# Nanobody Meets Acyl Carrier Protein: A Walk Through the Mutations

The surface our binder covers is strikingly acidic: a helix studded with aspartates and glutamates, the loop that follows it, and beside them a small greasy patch edged by arginines. It belongs to acyl carrier protein from Alphaproteobacteria, a small protein that carries growing fatty acid chains. The binder is a nanobody, a single antibody domain that reaches its target mainly through three loops, CDR1, CDR2 and CDR3.

Target, acyl carrier protein: MTEAEIIDRIEALVRDELDDDAISIQRSTRAVDVPGWDSLAHVRIVVAIERAFGVRFPMSAIGDVRDVGGLVDLIRRTA

Starting nanobody: QVQLQESGGGLVQPGGSLRLSCAASGTTTPFYRAGWYRQAPGKERELVASIKSSGRTKYAESVEGRFTISRDNVKNTLYLQMNSLKPEDTAMYYCRDDFTKSWGQGTQVTVSS

Predicted starting complex, target first:
């Protein structure tokens, strides 16, 4: 799965969790840049990613990710 | 690859009910984003019902209040409960796993007096 394909799927999950179909993300996108992506939403989005990609992230990884690129890298490392 | 197989179609009288099932194999994580579509002869395939990763559902106006989409993550199965069926609901019904972009083979639903 390419990085672009992973980002496309993360974008869909973020849109679903935040109920906002206008959201666009890219590798450099940070949670603080996305309206509604607060700490509770972040946990939901990370859990959604784990379930969708069939991966389990270390508990510490939930708070350590700084941007979408970090999520992509974590998915690839954990898959 | 994800393999999707619909079942539960058939011939039913107007006002009747059917429950369609779509079983997934080849993945442990199907149906986080999924939907049911239908195609009647001479018409374009249309969305009937969808369910998002959040659990939120949407329905075509023509089926709202009569159809219910659901999923069972333990059985890796997507469902469509169809109540108060009308002749206009006659179509081939397809499930789609939107996350993997996979389609089922379809199951025929025929509603006739």
């Amino acid at each position: 799965m390419t990085e672009a394909e992973i980002i496309d799927r993360i974008e869909a999950l973020v849109r679903d969790e935040l109920d906002d179909d206008a959201i666009s993300i890219q590798r450099s996108t940070r949670a603080v840049d996305v309206p509604g992506w607060d700490s509770l939403a972040h946990v939901r989005i990370v859990v959604a990613i784990e379930r969708a990609f069939g991966v389990r992230f270390p508990m510490s990884a939930i708070g350590d990710v700084r941007d979408v690129g970090g999520l992509v890298d974590l998915i690839r490392r954990t898959a | 690859q994800v393999q999707l197989q619909e079942s539960g179609g058939g011939l039913v009288q107007p006002g009747g009910s059917l429950r369609l099932s779509c079983a997934a194999s080849g993945t442990t994580t199907p149906f986080y984003r999924a939907g049911w579509y239908r195609q009647a002869p001479g018409k374009e395939r249309e969305l009937v019902a969808s369910i998002k990763s959040s659990g939120r559902t949407k329905y075509a106006e023509s089926v709202e209040g009569r159809f219910t989409i659901s999923r069972d993550n333990v059985k890796n199965t997507l469902y469509l409960q169809m109540n108060s069926l009308k002749p206009e609901d006659t179509a081939m019904y397809y499930c789609r796993d939107d996350f993997t972009k996979s389609w089922g083979q379809g199951t025929q639903v025929t509603v006739s007096s």

Numbers run sequentially along each chain, not by an antibody scheme. The structures come from a prediction model, and each effect I report rests on that model's score for the interface; nothing here is measured.

In the starting model, CDR1 and CDR2 work the acidic side. Binder R33 pairs with target D16, K52 with D21 and R56 with D19, while S53 hydrogen-bonds to D16. In CDR3, binder F99 lies against target R9, L13, A52 and F53. Each round changes the best design so far, which I call the template.

## Round 1: S53R

The CDR2 mutation S53R is predicted to impair binding, so the template stays as it is. Serine at 53 hydrogen-bonds to target D16 through both its backbone and its side chain. The arginine can't be placed reliably in the model. Its positive charge ought to like an acidic surface, so the likelier problem is bulk where a small hydroxyl had fitted.

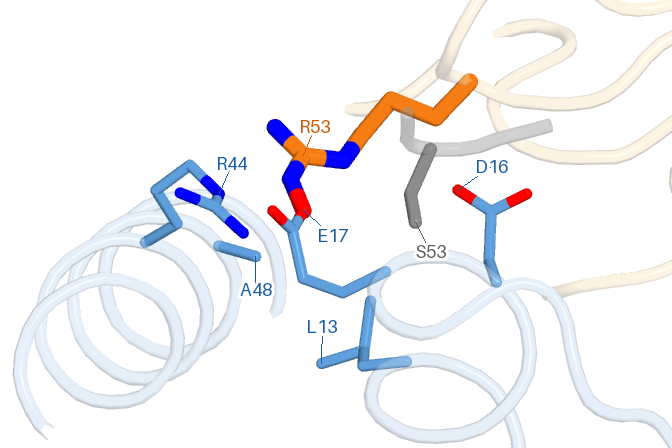
S53R in close-up, with the old side chain gray, the new one orange, and target residues L13, D16, E17, R44 and A48 blue. Here and below, any dashes link polar atoms that lie close in one sampled model; some don't hold up in repeat predictions, and the text doesn't count them.

## Round 2: K52R and S54N

Together, the CDR2 mutations K52R and S54N are predicted to improve binding, and both enter the template. K52 lies against target D16 and pairs with D21; R52 forms salt bridges with both acids. S54 has only slight contact with D16 and E17, whereas the N54 side chain hydrogen-bonds to the backbone of D16. Elsewhere, binder T29 loses its contact with A52. More charge pairing probably helps, but the two mutations can't be credited separately.

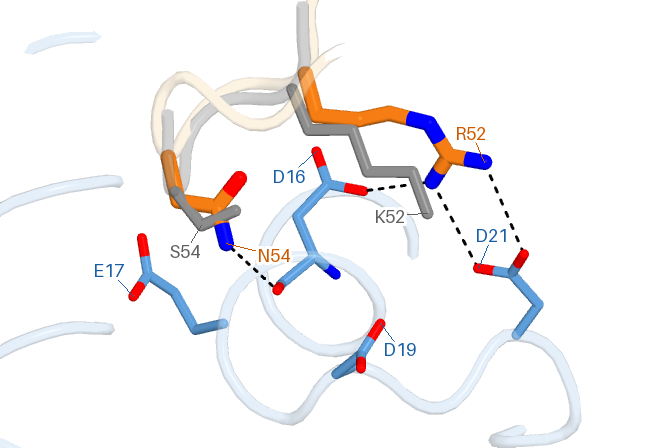
K52R and S54N near target residues D16, E17, D19 and D21.

## Round 3: T100D and K101R

Now CDR3, with T100D and K101R made together. The pair is predicted to destabilize the complex, and the template is kept. Residue 100 grazes target R9 both before and after. R101 keeps the salt bridge K101 has with D8, still sits near the like-charged R9, and now rests against it too. On paper little is lost, so the contacts don't explain the result.

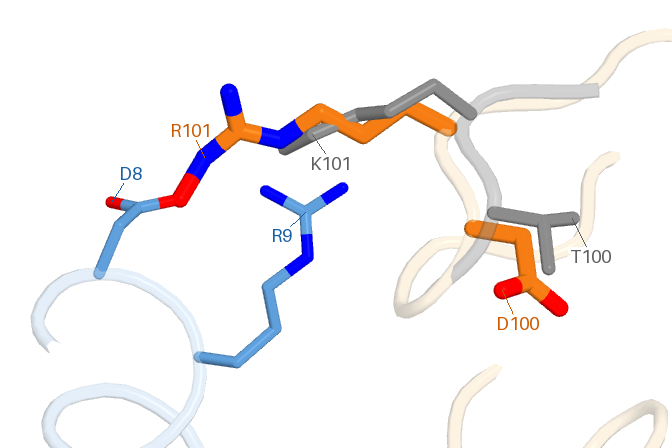
T100D and K101R beside target residues D8 and R9.

## Round 4: R33T

In CDR1, R33T is predicted to boost binding, and T33 joins the template. R33 lies along target A12 and D16 and forms a salt bridge with D16. T33 gives up that charge pair but hydrogen-bonds to D16 through its side chain and stays in contact with it.

The whole binder also settles differently. R52 now reaches D19 but loses its salt bridge with D16, N54 loses its hydrogen bond, Y32 leaves R51, and binder D98 comes uncomfortably near D21. F99 contacts L13. Perhaps a compact polar side chain simply fits better against D16, though the shift clouds any single cause.

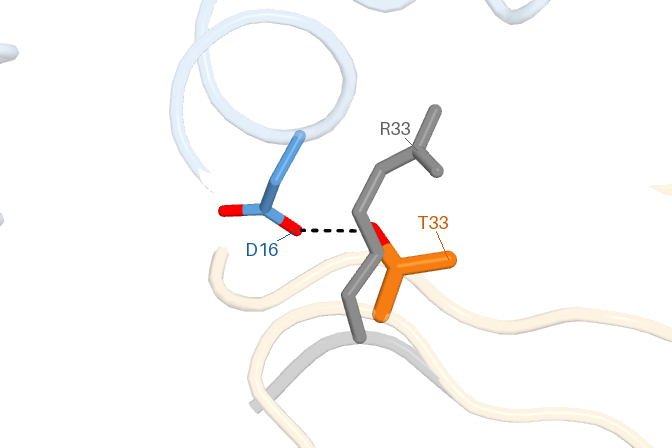
R33T at target residue D16, with the old binder laid onto the new pose.

## Round 5: Y32E

Next door in CDR1, Y32E is predicted to impair binding severely, and it is dropped. The template's Y32 lies against target L13 and A52, part of the greasy patch. The model finds no dependable position for E32. A negative charge beside so many target acids is a likely source of repulsion.

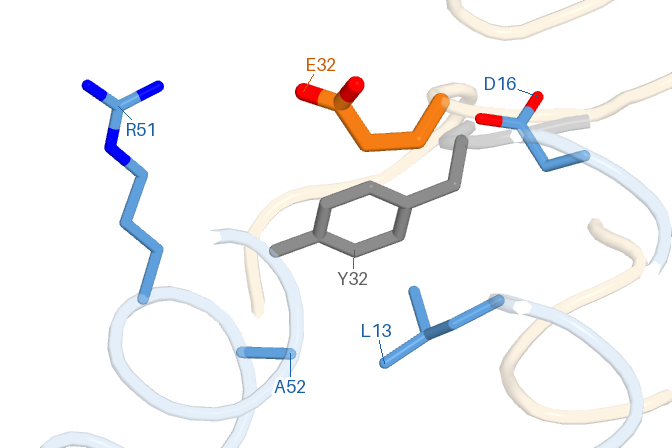
Y32E, laid onto the earlier design's pose, with target residues L13, D16, R51 and A52.

## Round 6: R52L

What if position 52 loses its charge? R52L, in CDR2, is predicted to diminish binding by a wide margin, so R52 stays in the template. That arginine touches target D16 and D19 and forms salt bridges with D19 and D21. Leucine can offer an acid no such pairing, which probably accounts for much of the damage, and its own placement is uncertain.

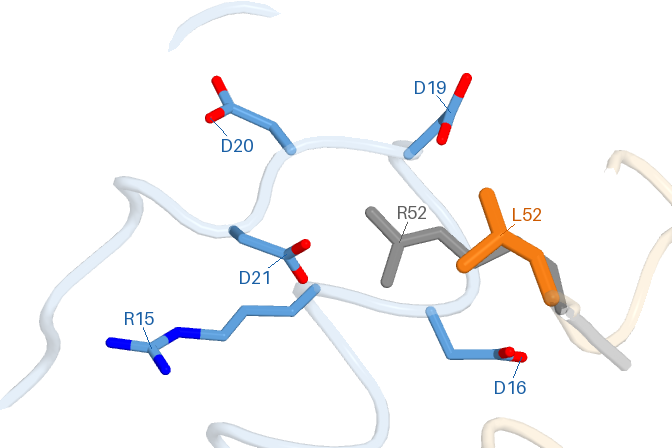
R52L, laid onto the earlier design's pose, with target residues R15, D16, D19, D20 and D21.

## Round 7: S53A

Back to position 53, this time with a smaller side chain. S53A is predicted to destabilize the complex greatly, and the template is unchanged. Serine and alanine differ by a single hydroxyl, the group behind the side-chain hydrogen bond to target D16. Its loss is the natural suspect, although the model doesn't place A53 with confidence.

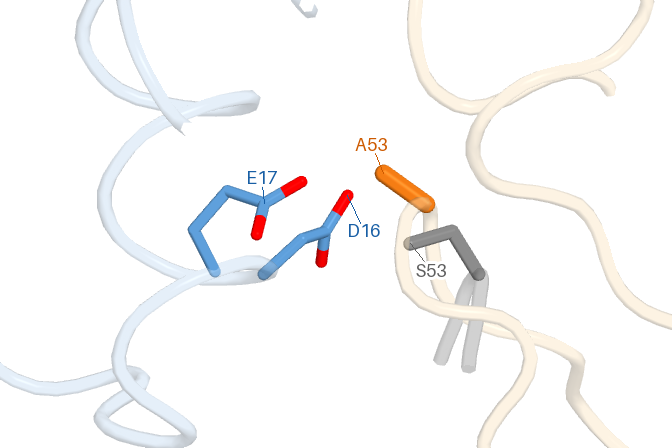
S53A with target residues D16 and E17.

## Round 8: Y32K and S53Q

Here CDR1 and CDR2 change at once, through Y32K and S53Q. The pair is predicted to weaken binding heavily, and neither mutation is kept. Y32 gives up its contacts with target L13 and A52, and S53 its two hydrogen bonds to D16; neither replacement settles into a reliable position. Lysine's charge should suit the acids nearby, so charge alone doesn't seem to be enough. Which mutation does more harm can't be told.

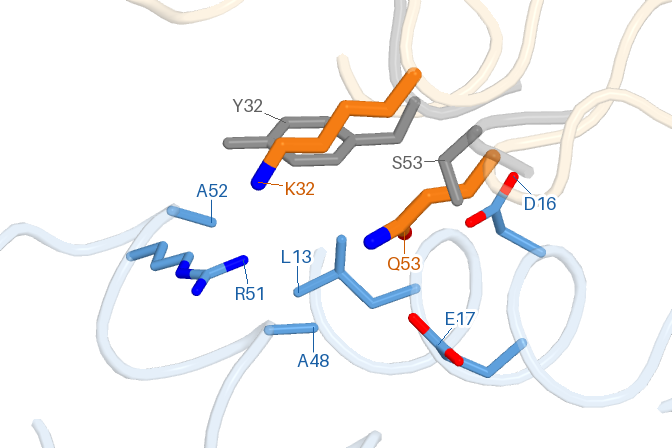
Y32K and S53Q, laid onto the earlier design's pose, with target residues L13, D16, E17, A48, R51 and A52.

## Round 9: T28V and T33P

Two CDR1 mutations, T28V and T33P, are predicted to impair binding strongly when combined, and the template stands. T28 merely brushes target R9, and V28 has no lasting contact. P33 still touches D16 but, lacking a hydroxyl, can't keep threonine's side-chain hydrogen bond.

Around them, Y32 leaves both L13 and A52. F99 gains F53, and D98 is no longer crowded against D21, yet the balance is poor. The lost hydrogen bond at 33 is a plausible contributor, not a proven one.

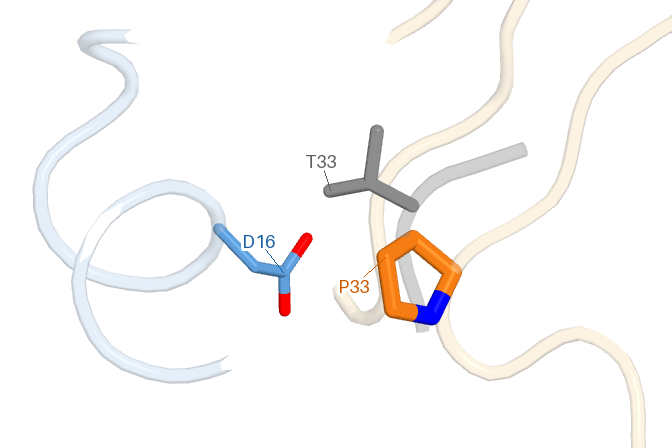
T33P at target residue D16.

## Round 10: Y32F and T100P

Y32F in CDR1 and T100P in CDR3 are together predicted to destabilize the complex by a large amount, and both are set aside. F32 finds plenty to touch: target A12, L13 and D16. P100, though, loses the contact T100 has with R9, and the binder moves.

F99 trades L13 and A52 for D8. K101 swaps its contact with D8 for a salt bridge with E11, and the K58 side chain hydrogen-bonds to the backbone of D19. Pulling F99 off its greasy neighbours may be the costly part, but the mutations can't be separated.

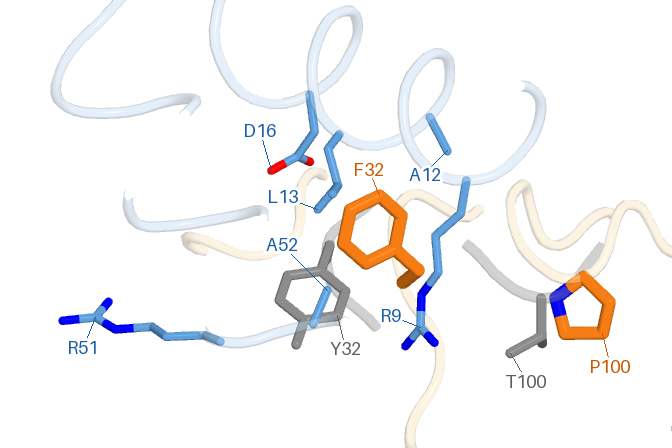
Y32F and T100P with target residues R9, A12, L13, D16, R51 and A52.

## Round 11: T100N

T100N, alone in CDR3, is predicted to improve binding, and N100 enters the template. Its own contact shrinks, from T100 resting on target R9 to N100 just grazing it. The interesting changes are elsewhere.

T33 adds a backbone hydrogen bond to D16, K58 forms a salt bridge with D21, F99 reaches A12, and D98 moves away from the like-charged D21. K101 loses its salt bridge with D8. The benefit probably comes from better charge matching around D21, not from asparagine's own touch.

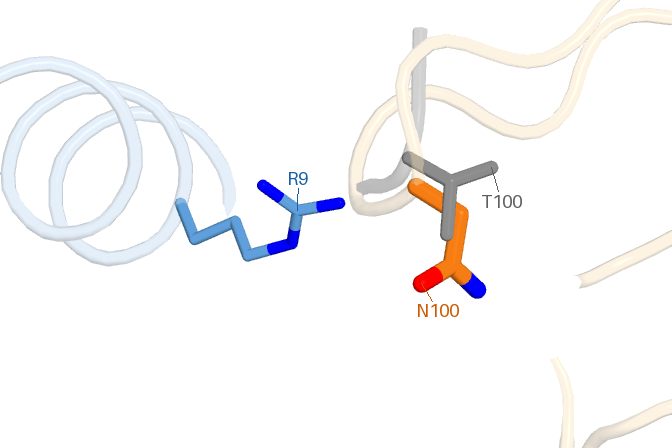
T100N beside target residue R9.

## Round 12: Y32W

Can a larger aromatic do more at position 32? Y32W is predicted to impair binding substantially, and Y32 remains in the template. The tryptophan touches more of the target than tyrosine does, adding A48 and R51 to L13 and A52. But T33 loses both hydrogen bonds to D16, and K58 loses its salt bridge with D21. The bigger ring likely buys its extra contact at the expense of these polar ones.

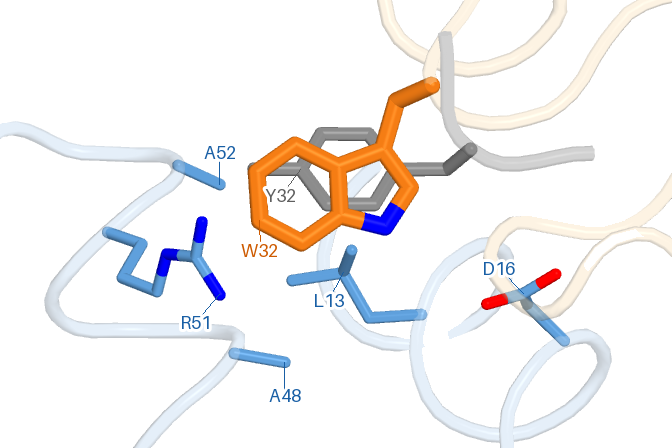
Y32W with target residues L13, D16, A48, R51 and A52.

## Round 13: Y32D and T33N

The neighbouring CDR1 mutations Y32D and T33N are jointly predicted to reduce binding sharply, so the template carries on unaltered. Y32's contacts with target L13 and A52 and T33's hydrogen bonds to D16 are all at stake, and neither new side chain is placed dependably. Aspartate brings negative charge to an acidic surface, a likely handicap, but the share owed to N33 is unknown.

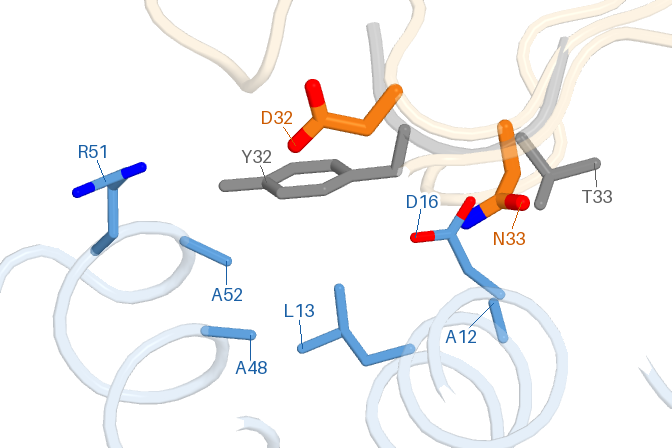
Y32D and T33N, laid onto the earlier design's pose, with target residues A12, L13, D16, A48, R51 and A52.

## Round 14: P30G

P30G, also in CDR1, is predicted to leave binding essentially unchanged, and the template keeps its proline. Neither P30 nor G30 makes a lasting contact with the target, which fits the flat result.

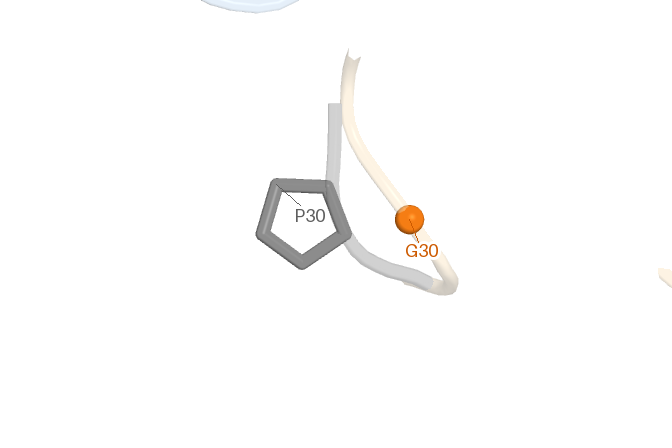
P30G in close-up, with no target residue near enough to be drawn.

## Round 15: Y32N and N54S

Y32N in CDR1 and N54S in CDR2 are together predicted to stabilize the complex, and both join the template. N32 keeps tyrosine's contact with target L13 but gives up A52. Position 54, back to its original serine, has no lasting contact before or after, and F99 leaves A12. Contacts are only lost here, so they don't explain the gain, and the pair can't be split.

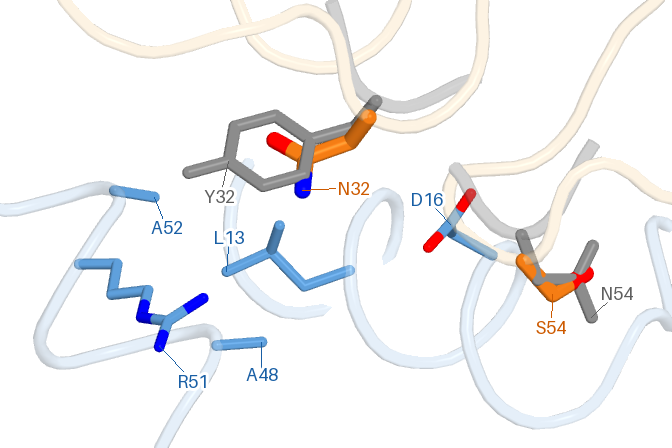
Y32N and N54S with target residues L13, D16, A48, R51 and A52.

## Round 16: T33S and F99Y

T33S in CDR1 and F99Y in CDR3 look conservative, yet together they are predicted to diminish binding drastically, and the template holds. S33 still touches target D16 but loses both hydrogen bonds. Y99 gains a backbone hydrogen bond to R9 and keeps R9, L13 and A52, but not F53, while N32 leaves L13. Tyrosine's added polarity may sit badly in a greasy patch; the pairing leaves that open.

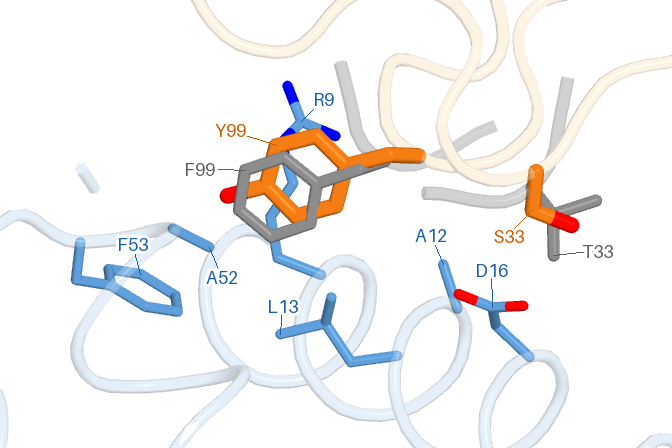
T33S and F99Y with target residues R9, A12, L13, D16, A52 and F53.

## The Design We End With

The best design is the template from the Y32N and N54S round. It differs from the start by Y32N, R33T, K52R and T100N, and is predicted to bind far better.

Final nanobody: QVQLQESGGGLVQPGGSLRLSCAASGTTTPFNTAGWYRQAPGKERELVASIRSSGRTKYAESVEGRFTISRDNVKNTLYLQMNSLKPEDTAMYYCRDDFNKSWGQGTQVTVSS

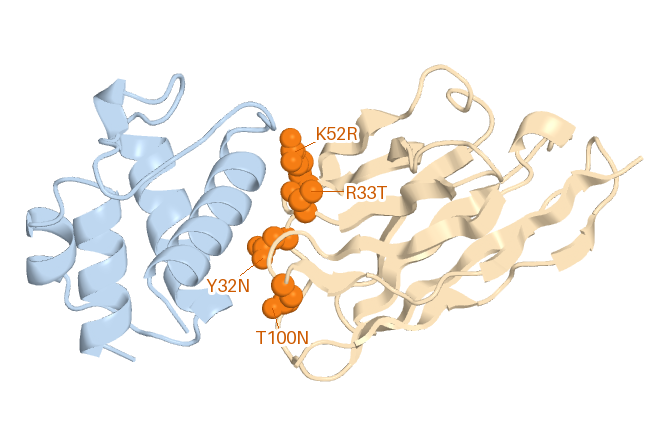
The whole final complex, target pale blue and binder pale orange, with side chains that differ from the start as orange spheres.

## What This Target Wants from a Binder

The predictions favor positive charge opposite the acidic loop. Binder R52 pairs with target D19 and D21, and losing its charge alone is very costly. R56 and K58 pair with D19 and D21 as well, though neither was ever mutated.

Against D16, they favor small hydroxyl side chains. Serine at 53 outdoes arginine and alanine, each tested singly, and glutamine in a pair. Threonine at 33 beats arginine on its own; proline, asparagine and serine fail there only in company.

Position 32 favors a modest, neutral polar residue, although asparagine's gain arrived alongside N54S. Glutamate and tryptophan fail alone, so acids and oversized rings are best avoided. At 99, phenylalanine suits the patch formed by L13, A52 and F53, with tyrosine doubtful. Asparagine is favored at 100, seemingly through its effect on the surroundings, and position 30 tolerates change.